Designing a minibinder against a Chitinophaga ECF sigma factor

Our target is an ECF-subfamily RNA polymerase sigma-70 factor from Chitinophaga, or possibly one domain of it: MPANEGLTDEELLLLLQSDDETALTVLYKRHWQPLFLQAYQVLKDKEACKDLVQELFTELWQKSRRIQLTVSLKAYLSASIRYKVFRHIRQNPVREELFDHLATRMDTASPESELAVKELQTLLNTLIETLPDKCREIFRMSREQHLSYKEIAIRLNVSVKTVENQISIAIRKLRSALGYVLLLIFFVKS

Our starting binder has 63 residues: MFTEEELEAAYLVLENRGVDHKEYKKLFKKYKKAVKEGDEEKAAKYNKKLNKEIIKIAFGESQ

Backbone model:
């Protein structure tokens, strides 16, 4: 009998549908890292990404008999992890690292071919205008002028902790409104 | 922009989860028609709508 590691994804899926746990192990070993990296590219949270990949393969095991692939298994798994990332973002706070990445894109001049980036910039500016004046000022100094928290504190004659608190408030207020738009920008465009 | 295969894979994911995806199915038929007719502008339009629909469904799905 050929080793399961030499089988195609489609052959392994058929074995999985016949309750072959070894086929699941081979599929996991073959695909976990690309799926993890796809999720990590957005979430920047190793433990969350591990949990999503594990959940994906658990569901594949449980639902294998329902799956009729007209596409490659690789494409199906990629769509599955992407869907789980969308649900994760809805259910959990947008991480500061992801928000910082977005703020960086706002500051760099992008080629005009990125119309969705311009729409995001307009939305972000509108949302930033809803922040309290002090909060907005500190946030813009940090994200648009690239000033350190220390530099902001000196210029405004406040503590570094005050600057940190105001940034946290700004991120918290913007996060829920931006979750849907961030998904549109990071997944639809990339 | 996602390939036709990637958009079909997303359709299968939605079916296997058992979520209501009637609008996705409608948009996917329109996308396939636009691709078959070589209408690149319509194909791109529906590609974007399909990706928005996936996010809408994922955000609306309860535990």
């Amino acid at each position: 009998m050929p080793a399961n590691e030499g089988l195609t994804d489609e052959e392994l899926l058929l074995l999985l549908q016949s309750d072959d746990e070894t086929a699941l192990t081979v599929l996991y070993k073959r695909h976990w890292q690309p799926l993890f990296l796809q999720a990590y590219q957005v979430l920047k949270d190793k433990e969350a990404c591990k949990d999503l990949v594990q959940e994906l393969f658990t569901e594949l095991w449980q639902k294998s008999r329902r799956i009729q692939l007209t596409v490659s298994l690789k494409a199906y798994l990629s769509a599955s992890i992407r869907y789980k990332v969308f649900r994760h973002i809805r259910q959990n706070p947008v991480r500061e690292e992801l928000f910082d990445h977005l703020a960086t894109r706002m500051d760099t001049a992008s080629p005009e071919s990125e119309l969705a980036v311009k729409e995001l910039q307009t939305l972000l500016n509108t949302l930033i205008e809803t922040l309290p004046d002090k909060c907005r000022e500190i946030f813009r100094m940090s994200r648009e002028q690239h000033l350190s928290y220390k530099e902001i504190a000196i210029r405004l004659n406040v503590s570094v902790k005050t600057v940190e608190n105001q940034i946290s408030i700004a991120i918290r207020k913007l996060r829920s409104a931006l979750g849907y738009v961030l998904l549109l920008i990071f997944f639809v465009k990339s | 922009m996602f390939t036709e295969e990637e958009l079909e894979a997303a359709y299968l994911v939605l079916e296997n989860r058992g979520v209501d995806h009637k609008e996705y199915k409608k948009l996917f038929k329109k996308y396939k028609k636009a691709v078959k007719e070589g209408d690149e502008e319509k194909a791109a339009k529906y590609n974007k709508k399909l990706n928005k629909e996936i996010i809408k469904i994922a955000f609306g799905e309860s535990q």

The site is mostly helical. Binder helix 1 runs along the target's Leu69 to Ser72 loop and the helix that follows, past Ala75, Tyr76 and Tyr83. Binder helix 3 and the tail after it meet the target's Tyr83, Phe86, Arg87 and Arg90, and also reach Tyr180 and its neighbours. All the structures and binding effects we discuss come from a prediction model, with none measured at the bench.

1. Once L12Q and F59I are made, the binder is predicted to grip the target far more tightly than the starting design does. In helix 1, Leu12 only packs against the target's Leu69, Val71 and Tyr76. Gln12 stays against Leu69 and Tyr76 and adds hydrogen bonds to Thr70, including its backbone, as an amide beside a loop is well suited to do. In helix 3, Ile59 still touches the target's Arg90 but gives up Phe59's backbone hydrogen bond there and its packing on Tyr180 and Leu183. The binder shifts, and its Asn51 gains a hydrogen bond to the target's Arg82. We cannot divide the credit, and both mutations go forward in the current lead.

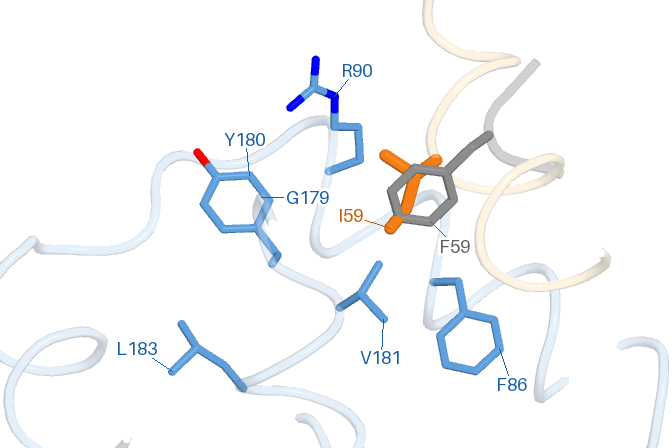
F59I near the target's Phe86, Arg90, Tyr180 and Leu183, with the old side chain gray, the new one orange and target residues blue. Here and below, any dashes link polar atoms that lie close in one sampled model; the text goes by what most predictions agree on, which may be fewer bonds.

2. Predicted binding after K52L and A58V, both in helix 3, is far worse than that of the current lead. Leu52 reaches the target's Leu184, where Lys52 has no lasting partner. Ala58 sits against the target's Tyr83 and Phe86, and valine extends this to Arg87, Arg90 and Tyr180. But the binder moves, and its Asn51, Ile54 and Ile59 lose the target's Arg82, Tyr83 and Arg90, respectively. Perhaps the branched valine pushes the helix out of place.

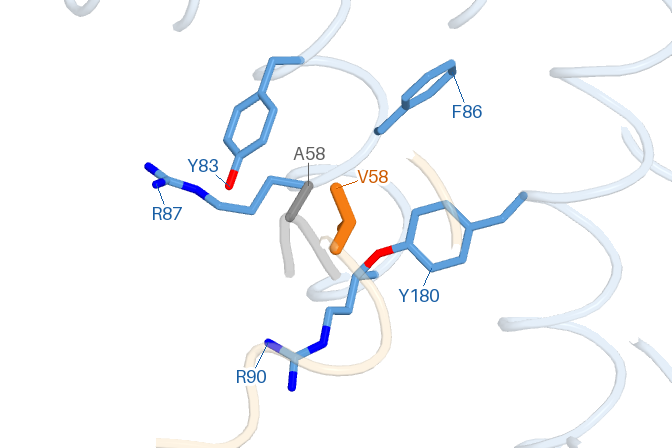
A58V among the target's Tyr83, Phe86, Arg87, Arg90 and Tyr180.

3. Following L14D, predicted affinity falls sharply relative to the current lead. Leu14, in helix 1, rests on the target's Tyr83, and with aspartate the model cannot place the binder reliably. A short, charged side chain is probably a poor substitute for a hydrocarbon against that ring, and aspartate is also a weak helix former.

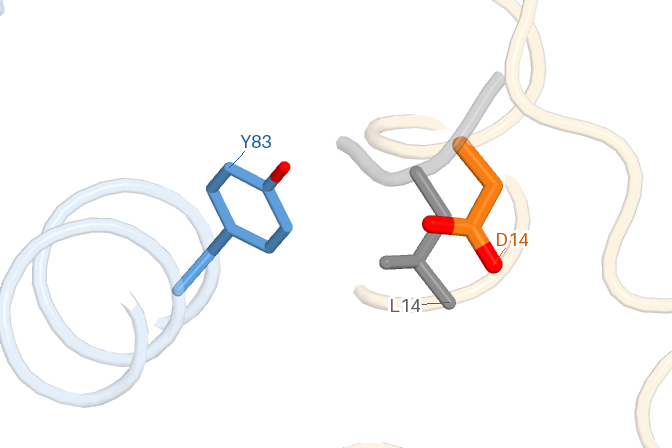
L14D beside the target's Tyr83.

4. Q12L with I55L seems, in the model, to diminish affinity greatly. Restoring Leu12 preserves packing on the target's Leu69 and Tyr76 but removes the hydrogen bonds to Thr70. In helix 3, Ile55 lies on the target's Phe86, whereas Leu55 meets Tyr180 as the binder shifts. The result fits a useful role for Gln12, though the second mutation prevents a clean test.

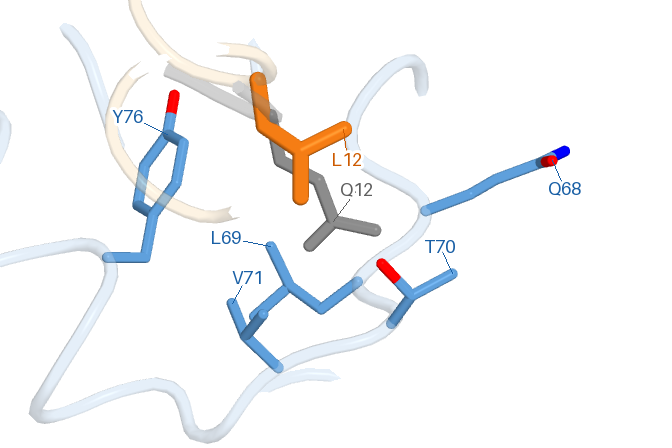
Q12L beside the target's Gln68 to Val71 and Tyr76.

5. Once N16W and N51W are made, we expect a much looser grip than the current lead's. Asn16, in helix 1, hydrogen bonds to the target's Tyr76 and Lys63, and Asn51 does the same with the target's Arg82. The double tryptophan mutant yields no trustworthy complex. Either large ring may be too much for a place occupied by a small amide.

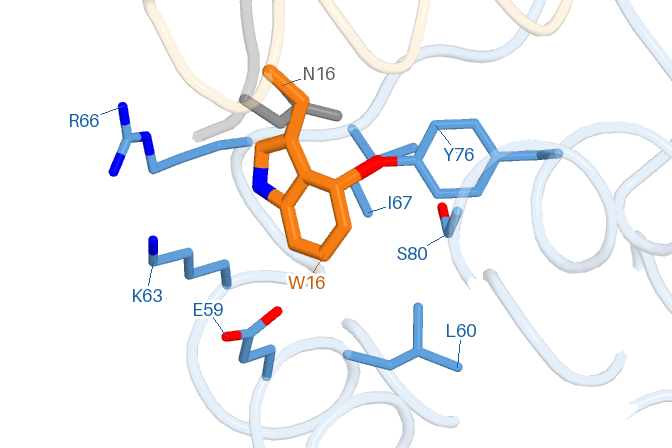
N16W near the target's Lys63, Arg66, Ile67 and Tyr76.

6. Modelled binding after A58F and E61W is much poorer than the current lead's. Ala58 fits against the target's Tyr83 and Phe86, while Glu61, in the tail, hydrogen bonds to that tyrosine and forms a salt bridge with the target's Arg87. The mutant's position is uncertain. Crowding at 58 would agree with the valine result, but losing the acid at 61 could matter as much.

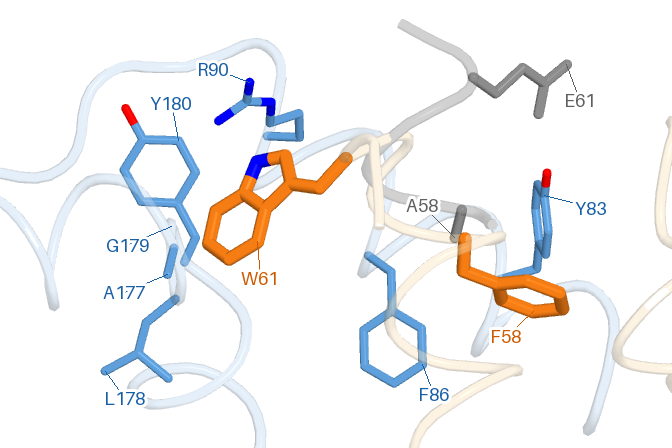
A58F and E61W, laid onto the earlier design's pose, near the target's Tyr83, Phe86, Arg90 and Tyr180.

7. With E8H and I54K, computed affinity drops steeply from that of the current lead. His8, in helix 1, keeps glutamate's hydrogen bond to the target's Thr70 and its packing on Val71. Lys54, however, leaves the target's Tyr83 for Phe187, and the binder's Asn51, Ile55 and Ile59 lose their partners as it moves. Suspicion falls on the lysine, which brings a positive charge to a hydrophobic contact near the target's arginines.

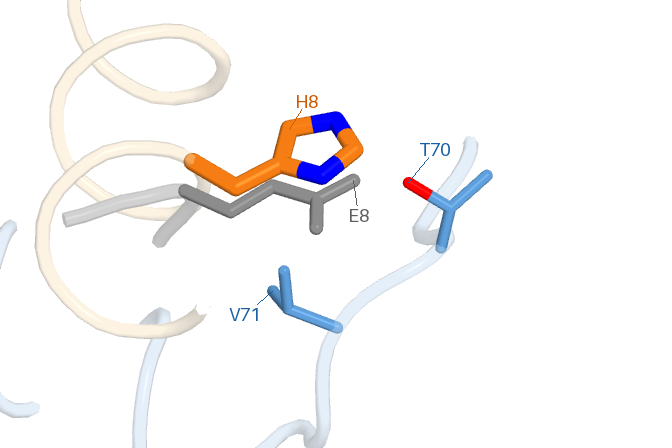
E8H beside the target's Thr70 and Val71.

8. Q12Y with E61R appears to weaken predicted affinity severely. The model finds no dependable arrangement, so we can only reason from what is replaced. Tyrosine is unlikely to reproduce Gln12's hydrogen bonds to the target's Thr70, and arginine puts a positive charge where Glu61 pairs with the target's Arg87.

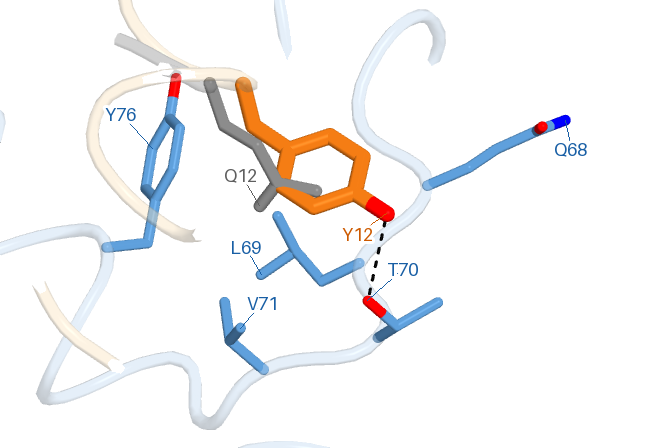
Q12Y beside the target's Gln68 to Val71 and Tyr76.

9. Once E5W and N51Y are made, the binder is expected to hold on far more loosely than the current lead. Glu5, early in helix 1, lies on the target's Val71 and Ala75 and hydrogen bonds to Ser72, including its backbone. Asn51 supplies the bond to the target's Arg82. Again aromatic rings replace polar groups and no reliable complex emerges, possibly because these bonds help position the helices.

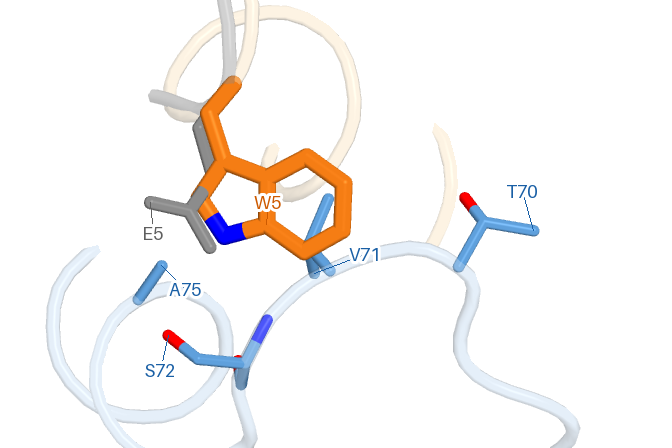
E5W, laid onto the earlier design's pose, beside the target's Thr70, Val71, Ser72 and Ala75.

10. Predicted binding after Q63F is on par with that of the current lead. The binder's terminal Gln63 has no consistent partner, while phenylalanine lies against the target's Arg87 and Gln91. The binder's Ile55 also picks up the target's Thr122 and Leu123, and Ile59 picks up Leu127. These additions do not explain the unchanged outcome, and we leave the mutation behind.

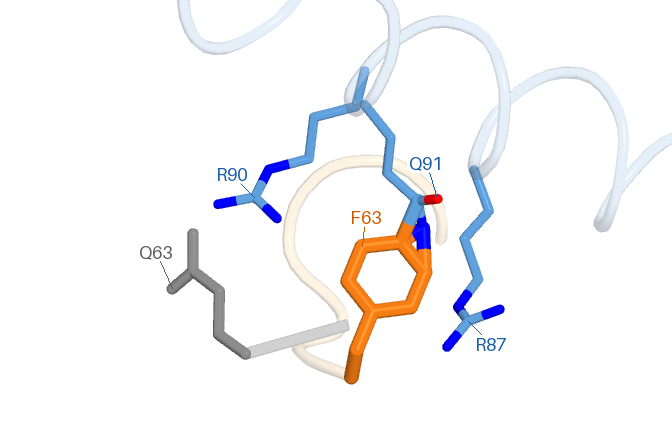
Q63F near the target's Arg87, Arg90 and Gln91.

11. Following A9I and N16L, modelled affinity decreases greatly against the current lead. Ala9, in helix 1, sits on the target's Val71 and Ala75, where isoleucine may not fit. Leucine at 16 cannot make asparagine's side-chain hydrogen bond to the target's Tyr76. The model cannot settle on a placement, and either mutation could be responsible.

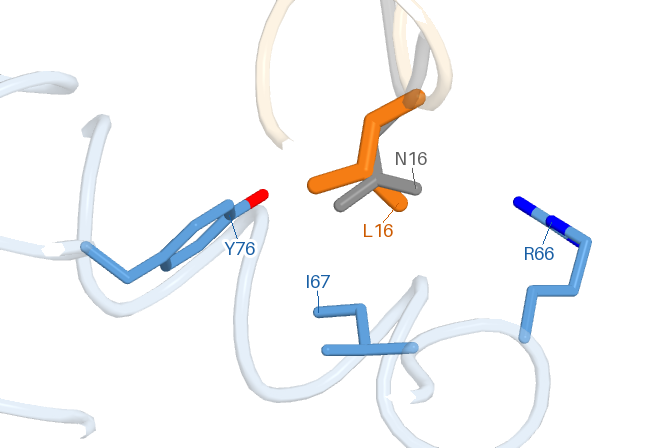
N16L, laid onto the earlier design's pose, near the target's Arg66, Ile67 and Tyr76.

12. E61D seems to enhance predicted affinity. Aspartate, one methylene shorter, keeps the hydrogen bond to the target's Tyr83 and the packing on Tyr83 and Arg87, although the salt bridge to Arg87 is no longer seen. The contacts therefore don't account for the gain. A less flexible acid may simply cost less to hold in place. This mutant becomes the current lead.

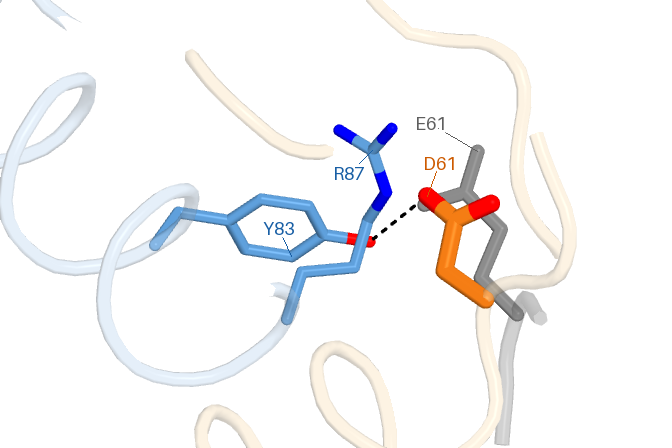
E61D beside the target's Tyr83 and Arg87, with the old binder laid onto the new pose.

13. Once R17E is made, the predicted grip is far looser than the current lead's. Arg17, in helix 1, packs on the target's Tyr83 and forms a salt bridge with its Glu59, despite the nearby positive charges of Lys84 and Arg87. Glutamate reverses matters, pairing with Arg87 but sitting close to Glu59. Apparently the target's Glu59 is the more important charge to complement from this position.

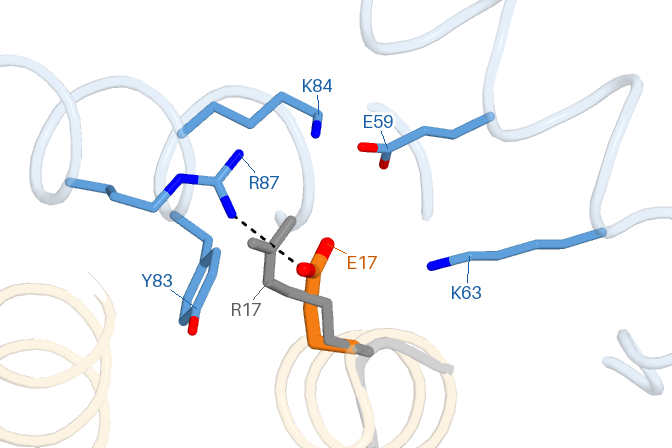
R17E among the target's Glu59, Lys63, Tyr83, Lys84 and Arg87.

14. Computed binding after N16H is about level with the current lead's. Histidine preserves the hydrogen bond to the target's Tyr76 and adds packing on that ring and on Ile67. The binder's Gln12 also bonds to the backbone of the target's Gln68. A modest polar ring seems to be tolerated here, but the current lead stays as it is.

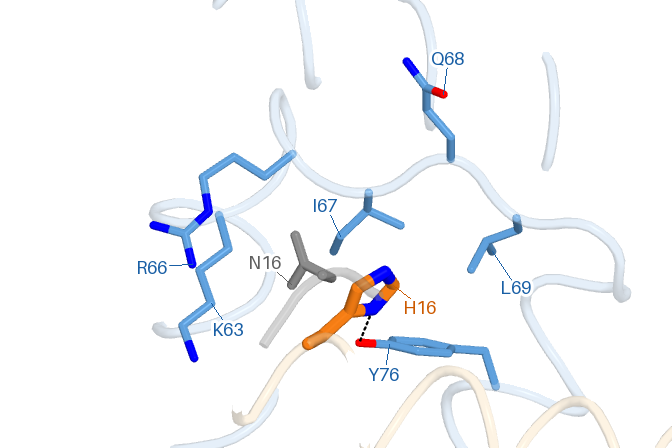
N16H near the target's Lys63, Ile67, Gln68 and Tyr76.

15. With Q12E and S62E, predicted affinity decreases relative to the current lead. Glu12 still hydrogen bonds to the target's Thr70 and packs on Leu69 and Tyr76. In the tail, Glu62 only grazes the target's Arg87, where serine has no regular contact. The contacts offer little explanation, though partly burying a charge at 12 could be costly.

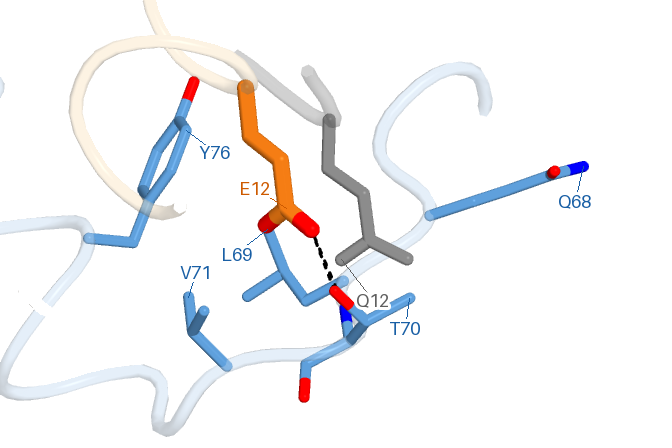
Q12E beside the target's Gln68 to Val71 and Tyr76.

16. S62N seems to leave predicted affinity intact. Asparagine merely brushes the target's Arg87 and Arg90, so this tail position probably contributes little with either side chain. We keep serine.

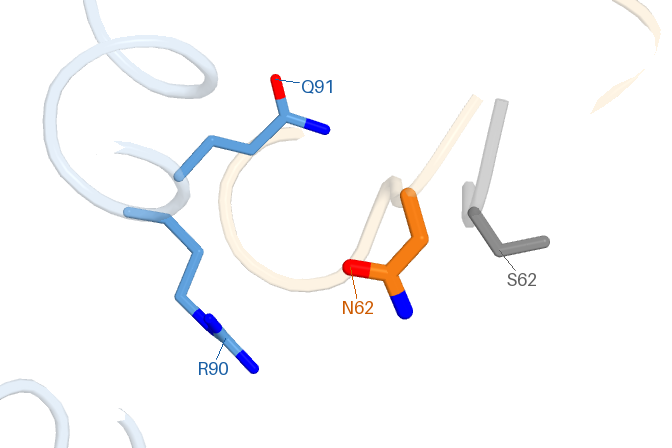
S62N near the target's Arg90 and Gln91.

17. Once N16H and I54F are made, the binder is predicted to grip more tightly than the current lead. His16 again meets the target's Ile67 and Tyr76. Where Ile54 packs on the target's Tyr83, Phe54 covers Arg82 as well, and a flat ring suits both tyrosine and arginine. The binder's Ile59 gains the target's Phe86, and Asp61 forms a salt bridge with Arg87. Since N16H alone makes little difference, Phe54 is the likely source of the gain, perhaps with the histidine's help. We keep both.

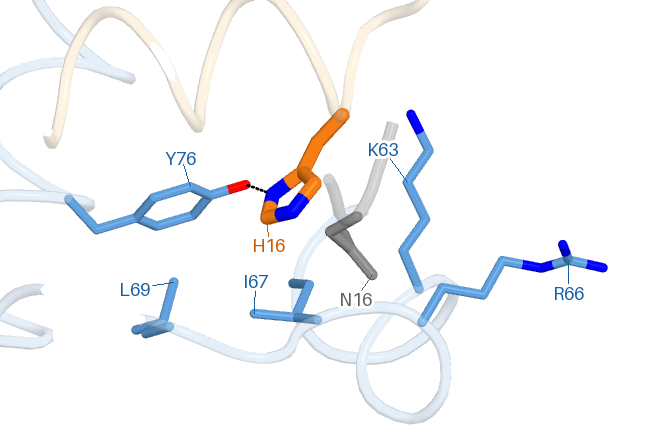
N16H near the target's Lys63, Arg66, Ile67, Leu69 and Tyr76.

The best design overall carries L12Q, N16H, I54F, F59I and E61D. Its interface is modelled with confidence, and it is predicted to bind far better than the start: MFTEEELEAAYQVLEHRGVDHKEYKKLFKKYKKAVKEGDEEKAAKYNKKLNKEFIKIAIGDSQ

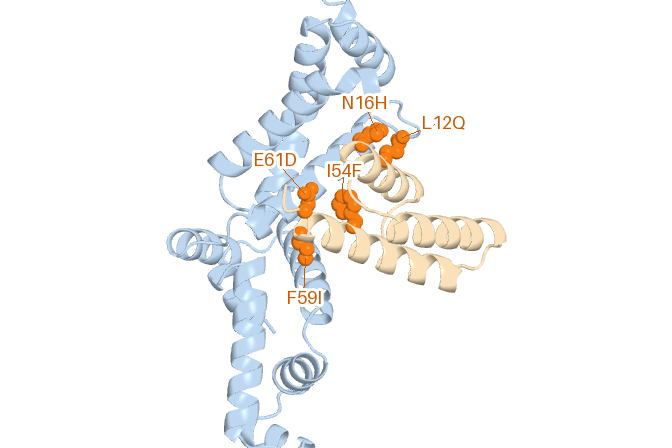
The whole final complex, with the target pale blue, the binder pale orange and side chains that differ from the start as orange spheres.

So what does this target want? Along its loop and Tyr76, the predictions favor hydrogen-bonding partners: the binder's Glu5 for Ser72, a neutral Gln12 for Thr70, and asparagine or histidine at 16 for Tyr76. Around the target's Tyr83 they favor hydrophobic cover from the binder's Val13 and Leu14, an aromatic ring at 54, and a short acid at 61 that also reaches Arg87. The binder's Arg17 answers the target's Glu59, Asn51 bonds to its Arg82, and Ile55 and Ile59 lie on its Phe86 and Leu123.

The predictions argue most clearly against acids at binder positions 14 and 17. With less certainty, because the mutations come in pairs, they disfavor enlarging Ala9 or Ala58, positive charge at 54 or 61, and bulky aromatics at the polar positions 5, 12, 16, 51 and 61. Extra contacts from the binder's last two residues bring no predicted benefit.